The target is ketopantoate hydroxymethyltransferase from Paenibacillus, possibly a single domain of it.

Target sequence: MITSAFKNELAEYTAGRITKVSLNSGAYVITAFTVKQVDNGTVTLNYLIPLGAVATVNRVEVKSSTVTISDHPVSIPIATDTLIVQVISVEE

Starting nanobody, numbered sequentially along the chain: QVQLVESGGGLVQAGGSLRLSCAASGFTFSGNIMWWYRQAPGKEREWVAAIVASGSRTWYADSVKGRFTISRDNAKNTVYLQMNSLKPEDTAVYYCNVDIQRGKDDAENYWGQGTQVTVSA

In silico complex, binder last:
């Protein structure tokens, strides 16, 4: 079992690697975050999606400069400027 | 060429106020969200406030909510940060920032050089 201390170290590394969030396969890209922090082995990543960026978010990719860190299909209609709260956990 | 130039920093006593300005050029200012960040000595850069292109919506970090006000003047290509009830914990270099979309899966992030705010006890 991976210890809580080591899970937190992995989360710190992950947070340090995140450079952008790509929406809808690059249709809109976010590089500015309101929150990027680690607590209890999780990364919390908050960002703003302005109205008009995309009509509906259907794919969210969290990326470093070299790799895709996470890739998720979603269905989030953007009817107003929207704050997204995203949590990334390292799982065994 | 994108430029962001912060000004208005200085030394102030706790409880005082400062107004920061960020003059922007080289991009369509009125089409972009504008951001304020800060970096205290020995700490990572942290988000402070954001304002949408029109100026109609604003967001703040919990640590500054109710004390700081972000605003913009699209005719002057300038974003502001009014800082009231300043605390020693607000001591940092303050940066303005913009993300500019350049195409598919391509955005560029720009920072100013920063302005120092020092709040004495």
């Amino acid at each position: 079992m991976i210890t809580s201390a080591f899970k937190n170290e992995l989360a710190e590394y992950t947070a340090g690697r995140i450079t952008k969030v790509s929406l809808n396969s690059g249709a809109y890209v976010i590089t500015a975050f309101t929150v990027k922090q680690v607590d209890n082995g999780t990364v919390t990543l908050n960002y703003l999606i302005p109205l008009g960026a995309v009509a509906t978010v259907n794919r969210v990719e969290v990326k470093s400069s070299t790799v895709t860190i996470s890739d998720h299909p979603v269905s989030i209609p953007i009817a107003t400027d929207t704050l997204i709260v995203q949590v990334i956990s390292v799982e065994e | 060429q994108v430029q962001l130039v912060e000004s208005g920093g200085g030394l102030v006593q706790a409880g005082g106020s400062l107004r920061l300005s960020c003059a922007a050029s080289g991009f369509t200012f009125s089409g972009n969200i504008m951001w304020w960040y800060r970096q205290a000595p020995g700490k990572e850069r942290e988000w402070v406030a954001a304002i949408v292109a029109s100026g109609s919506r604003t967001w703040y970090a919990d640590s500054v909510k109710g004390r700081f006000t972000i605003s913009r003047d699209n005719a002057k290509n300038t974003v502001y940060l009014q800082m009231n009830s300043l605390k020693p914990e607000d001591t940092a270099v303050y940066y303005c920032n913009v993300d500019i979309q350049r195409g598919k899966d391509d955005a560029e992030n720009y920072w100013g050089q920063g302005t120092q705010v020092t709040v004495s006890a």

All structures and binding effects described here are computed predictions, not measurements.

Q: What does Q101F do in the binder's CDR3?

A: Predicted affinity decreases sharply. Q101 rests against target Y28 and V29 and hydrogen bonds to the V29 backbone. Phenylalanine has no polar group for that bond, which may matter, but the mutant yields no reliable pose to inspect.

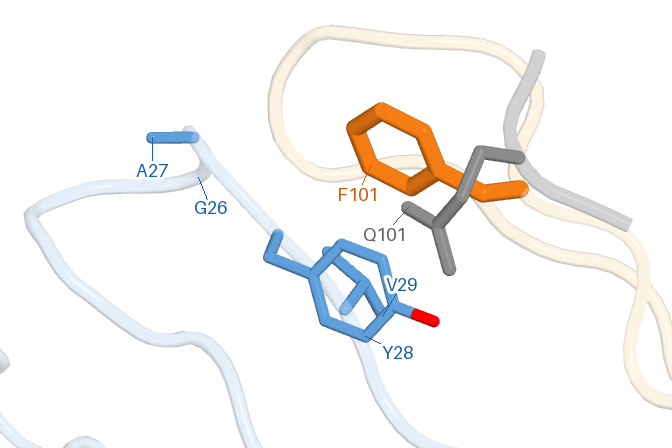
Q101F beside target G26, A27, Y28 and V29, with the old side chain gray, the new one orange and target residues blue. Throughout, dashed lines are the polar contacts of just the one model drawn; only those that persist from model to model count as bonds in the text.

Q: How does K104T, further along CDR3, compare?

A: It is inferior by the score. K104 lies against target G26, and a short, branched threonine may not cover that spot as lysine does. The mutant's placement is too uncertain to tell.

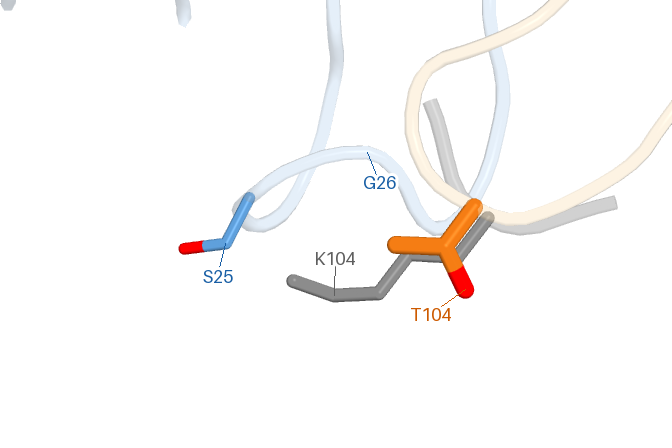
K104T near target S25 and G26.

Q: What if V52L in CDR2 is combined with D99E in CDR3?

A: The pair is expected to reduce affinity. V52 contacts target D81, while D99 hydrogen bonds to target T31 and to the backbone of T31 and A32. Both replacements are longer and could crowd these sites, but there is no dependable pose, and neither can be blamed alone.

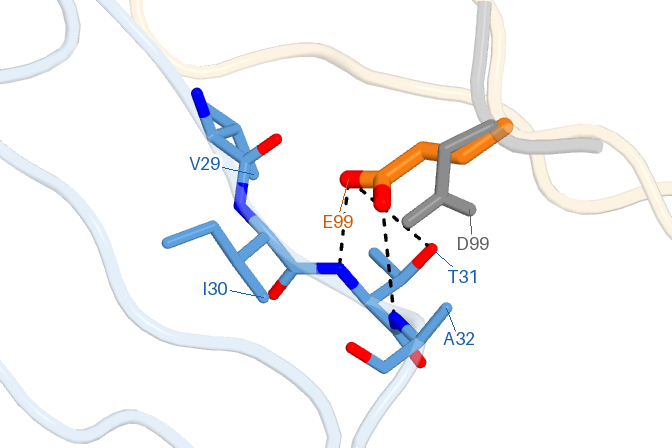
D99E with target V29, I30, T31 and A32.

Q: What about Q101V together with K104N?

A: This design is much less likely to bind, by the model. Valine cannot reproduce the Q101 side chain's bond to target V29, and asparagine is shorter than the lysine that meets target G26. The complex is not modelled with confidence, so these are only possible causes.

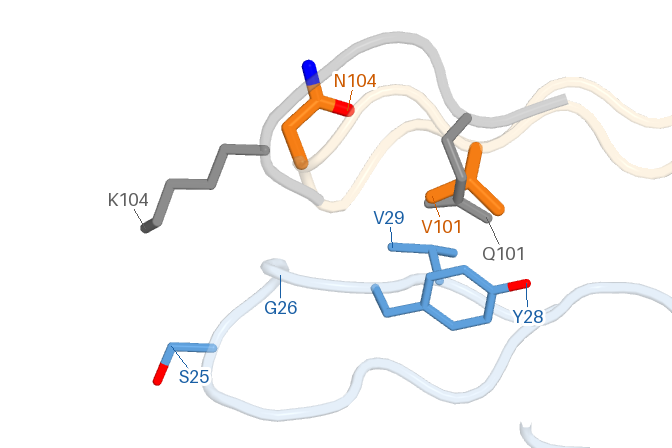
Q101V and K104N with target S25, G26, Y28 and V29.

Q: What follows from R57S in CDR2 with E108D in CDR3?

A: Predicted affinity increases greatly, and this design becomes the parent sequence. R57 hydrogen bonded to target T80, whereas S57 sits against target D81 and hydrogen bonds to it. A small hydroxyl group plausibly suits that acidic residue at close range. Position 108 has no lasting target contact before or after, but the trial cannot separate the two mutations.

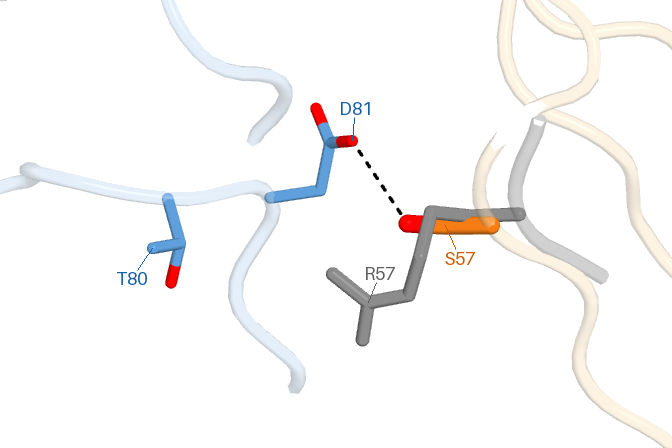
R57S beside target T80 and D81.

Q: What does D99T do to the new parent sequence?

A: It is expected to enhance affinity and is carried forward. T99 still touches and hydrogen bonds to target T31, but gives up aspartate's bonds to the T31 and A32 backbone. The contacts alone do not explain the gain. Perhaps a neutral hydroxyl costs less to bury than a carboxylate.

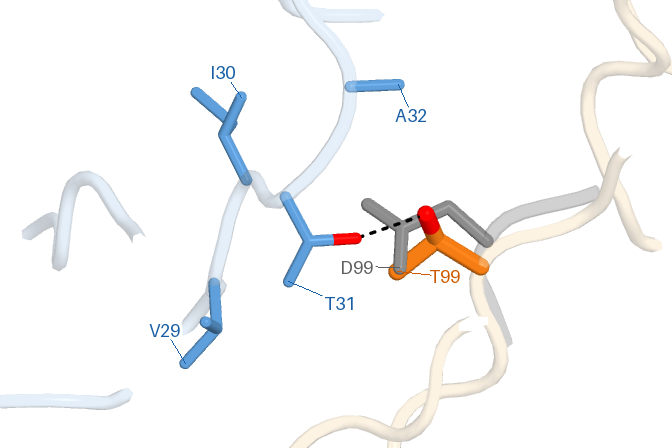
D99T with target V29, I30, T31 and A32.

Q: How does N97F, at the base of CDR3, fare?

A: It is superior by the score and joins the parent sequence. N97 only grazed target A32, while F97 settles against it, plausibly giving alanine's methyl group a nonpolar partner. Binder T99 loses its close packing with target T31 but keeps the hydrogen bond.

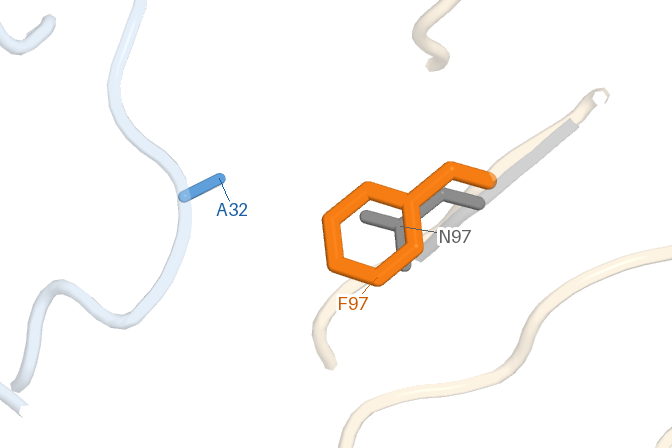
N97F beside target A32.

Q: What happens with I33V in CDR1 and D106Y in CDR3?

A: Predicted affinity is essentially unchanged, so the parent sequence stays. V33 keeps isoleucine's contact with target P50 and adds target L48. Position 106 merely brushes target V29 as either residue. Both sites seem tolerant, although opposing effects could cancel.

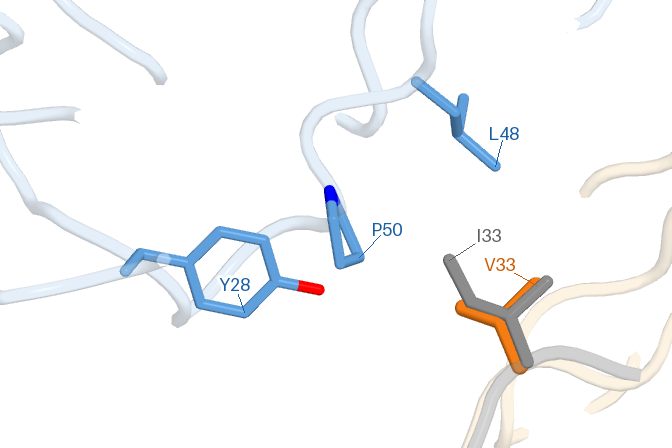
I33V with target Y28, L48 and P50.

Q: What is the effect of W35E in CDR1?

A: It is expected to reduce affinity greatly. The tryptophan spans target A32, T34 and L48, whereas glutamate hardly reaches T34. The hydrogen bond from binder Y37 to the target F33 backbone also disappears. A smaller, charged side chain is probably a poor match for this largely nonpolar patch.

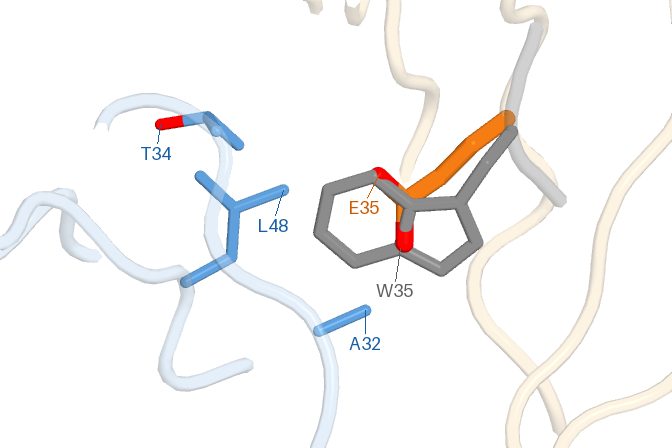
W35E with target A32, T34 and L48.

Q: And S56E in CDR2?

A: The score is about level, and the mutation is not kept. S56 only skims target D81, and E56 makes no persistent target contact. The glutamate may face solvent, where its charge would matter little.

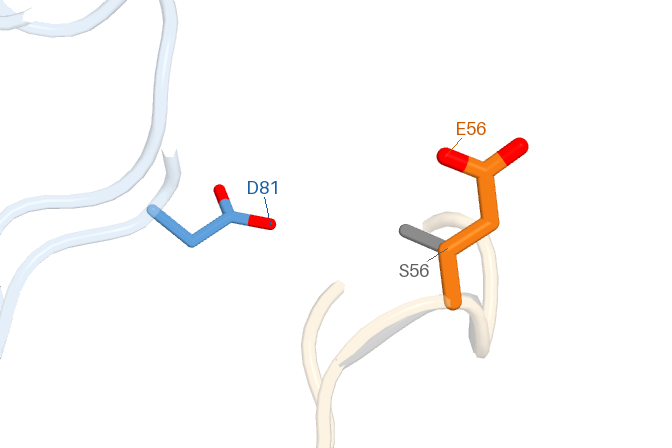
S56E near target D81.

Q: What does W35G do?

A: Predicted affinity decreases steeply. Glycine retains none of tryptophan's contacts with target A32, T34 and L48. Binder T99 also loses its bond to target T31, and new contacts from binder N109 to T31 and its backbone do not compensate. Together with W35E, this suggests that losing the broad ring is costly whether or not a charge replaces it.

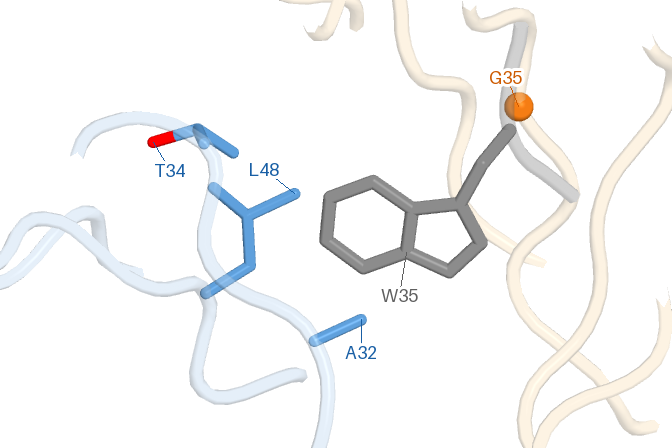
W35G with target A32, T34 and L48.

Q: How does T99S compare with the parent sequence?

A: It is about as likely to bind, by the model, and T99 stays. Serine makes the same hydrogen bond to target T31, so threonine's methyl group appears dispensable.

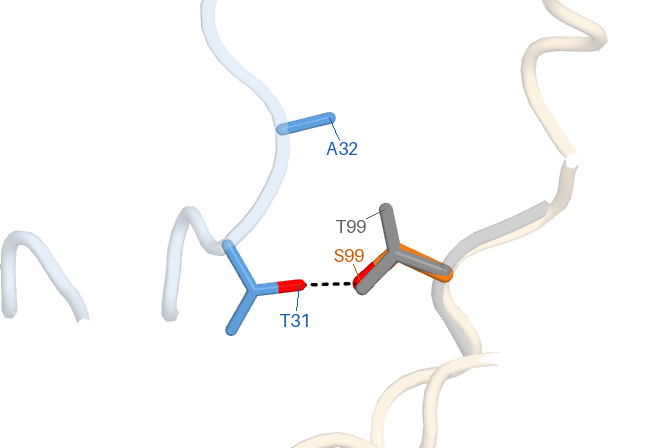
T99S beside target T31 and A32.

Q: What comes of A107W in CDR3?

A: It is far inferior by the score. Tryptophan keeps alanine's contact with target V29 and extends to target T31. However, binder D105 loses its salt bridge and backbone hydrogen bond to target K20, and binder Y37 loses its bond to target F33. The bulky ring probably displaces the loop, gaining local contact at the expense of polar anchors.

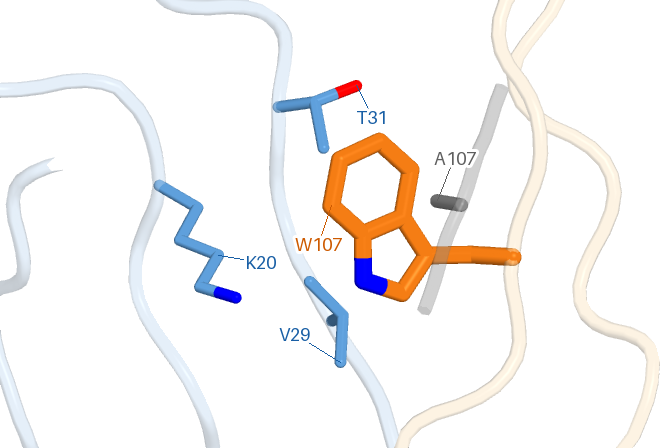
A107W with target K20, V29 and T31.

Q: What about N109Y, also in CDR3?

A: The design is less likely to bind, by the model. N109 hydrogen bonds to target T31, while tyrosine only leans on it. Ring contact appears to be a poor substitute for that bond.

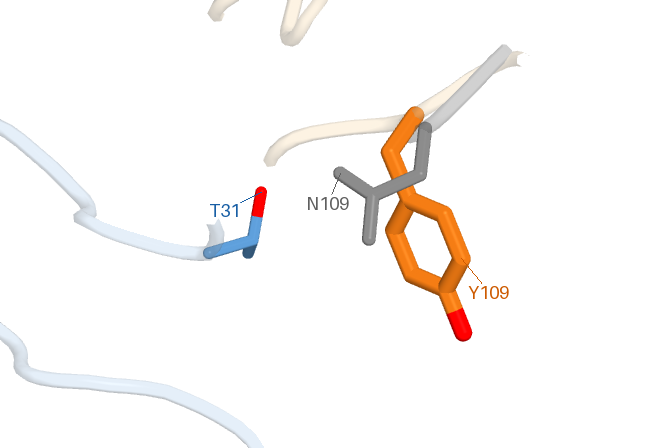
N109Y beside target T31.

Q: What if T99S is paired with D105P?

A: Predicted affinity decreases. S99 keeps the bond to target T31 and was neutral alone, which points to the proline. D105 forms salt bridges with target K20 and K63, hydrogen bonds to target S22, and uses its backbone to bond with target K20 and G26. Proline has neither the charge nor a backbone NH, and makes only glancing contact with target K20, G26 and V29. Binder D106 picks up a salt bridge to K20, evidently without making up the loss.

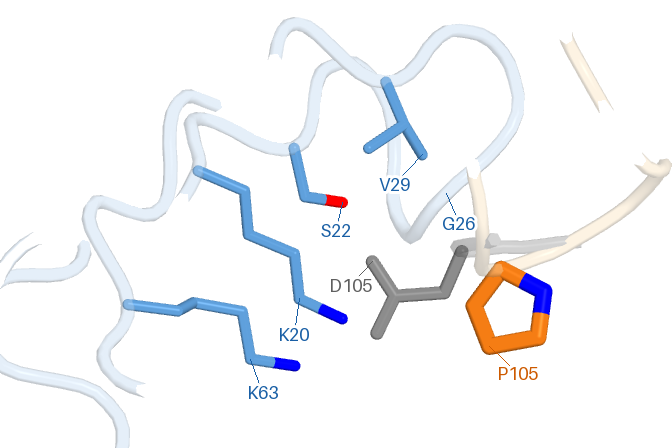
D105P with target K20, S22, G26, V29 and K63.

Q: What does Q101F do in the current parent sequence?

A: It is again expected to reduce affinity, though by less than in the starting design. F101 lies along target A27, Y28 and V29 but lacks glutamine's hydrogen bond to the V29 backbone. Binder K104 also loses contact with target G26, and binder A107 with target V29. Glutamine may therefore both anchor the loop and help position its neighbors.

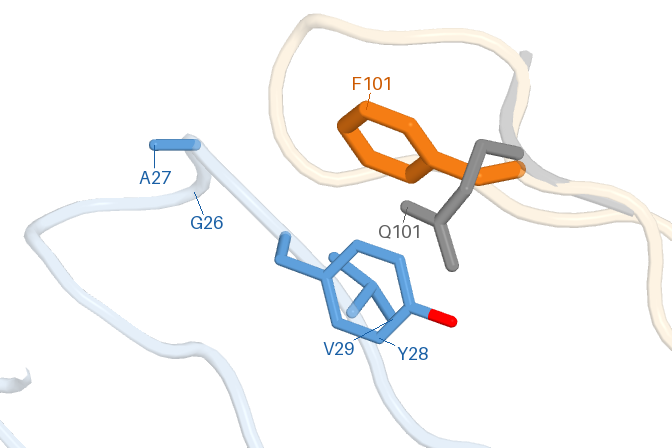
Q101F with target G26, A27, Y28 and V29.

The best design overall carries R57S, N97F, D99T and E108D. It is far superior to the start by the score, and its interface is predicted with confidence.

Final sequence: QVQLVESGGGLVQAGGSLRLSCAASGFTFSGNIMWWYRQAPGKEREWVAAIVASGSSTWYADSVKGRFTISRDNAKNTVYLQMNSLKPEDTAVYYCFVTIQRGKDDADNYWGQGTQVTVSA

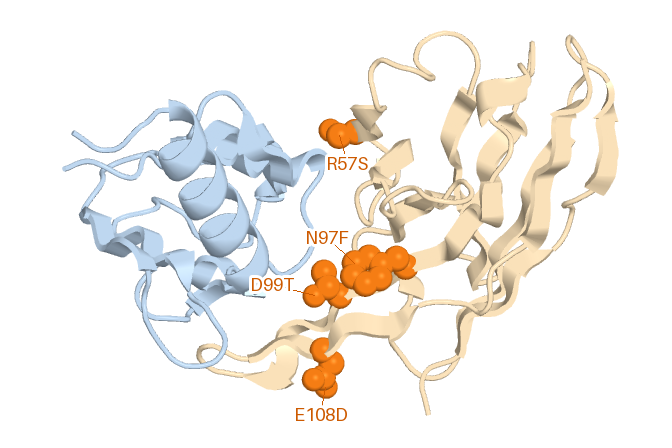
The final complex, with the target pale blue, the binder pale orange and side chains that differ from the start as orange spheres.

For this target, the predictions favor a large aromatic residue at binder position 35, covering target A32, T34 and L48, with binder F97 also against A32. Binder I33, W47 and W59 extend that contact to target P50, T34 and L48 respectively, and binder Y37 bonds to the target F33 backbone. At target D81, the favored design has a small serine at binder position 57 alongside V52, though that serine was tested only with E108D.

In the binder's CDR3, the predictions favor well-placed polar groups: threonine or serine at 99 and asparagine at 109 for target T31, glutamine at 101 for the target V29 backbone, and aspartate at 105 for target K20, S22 and K63. They also favor keeping binder K104 against target G26 and a small residue at binder position 107. The binder changes to avoid, by the model, are removing the ring at 35, adding bulk at 107, placing proline at 105, and trading the hydrogen bonds at 101 or 109 for aromatic contact.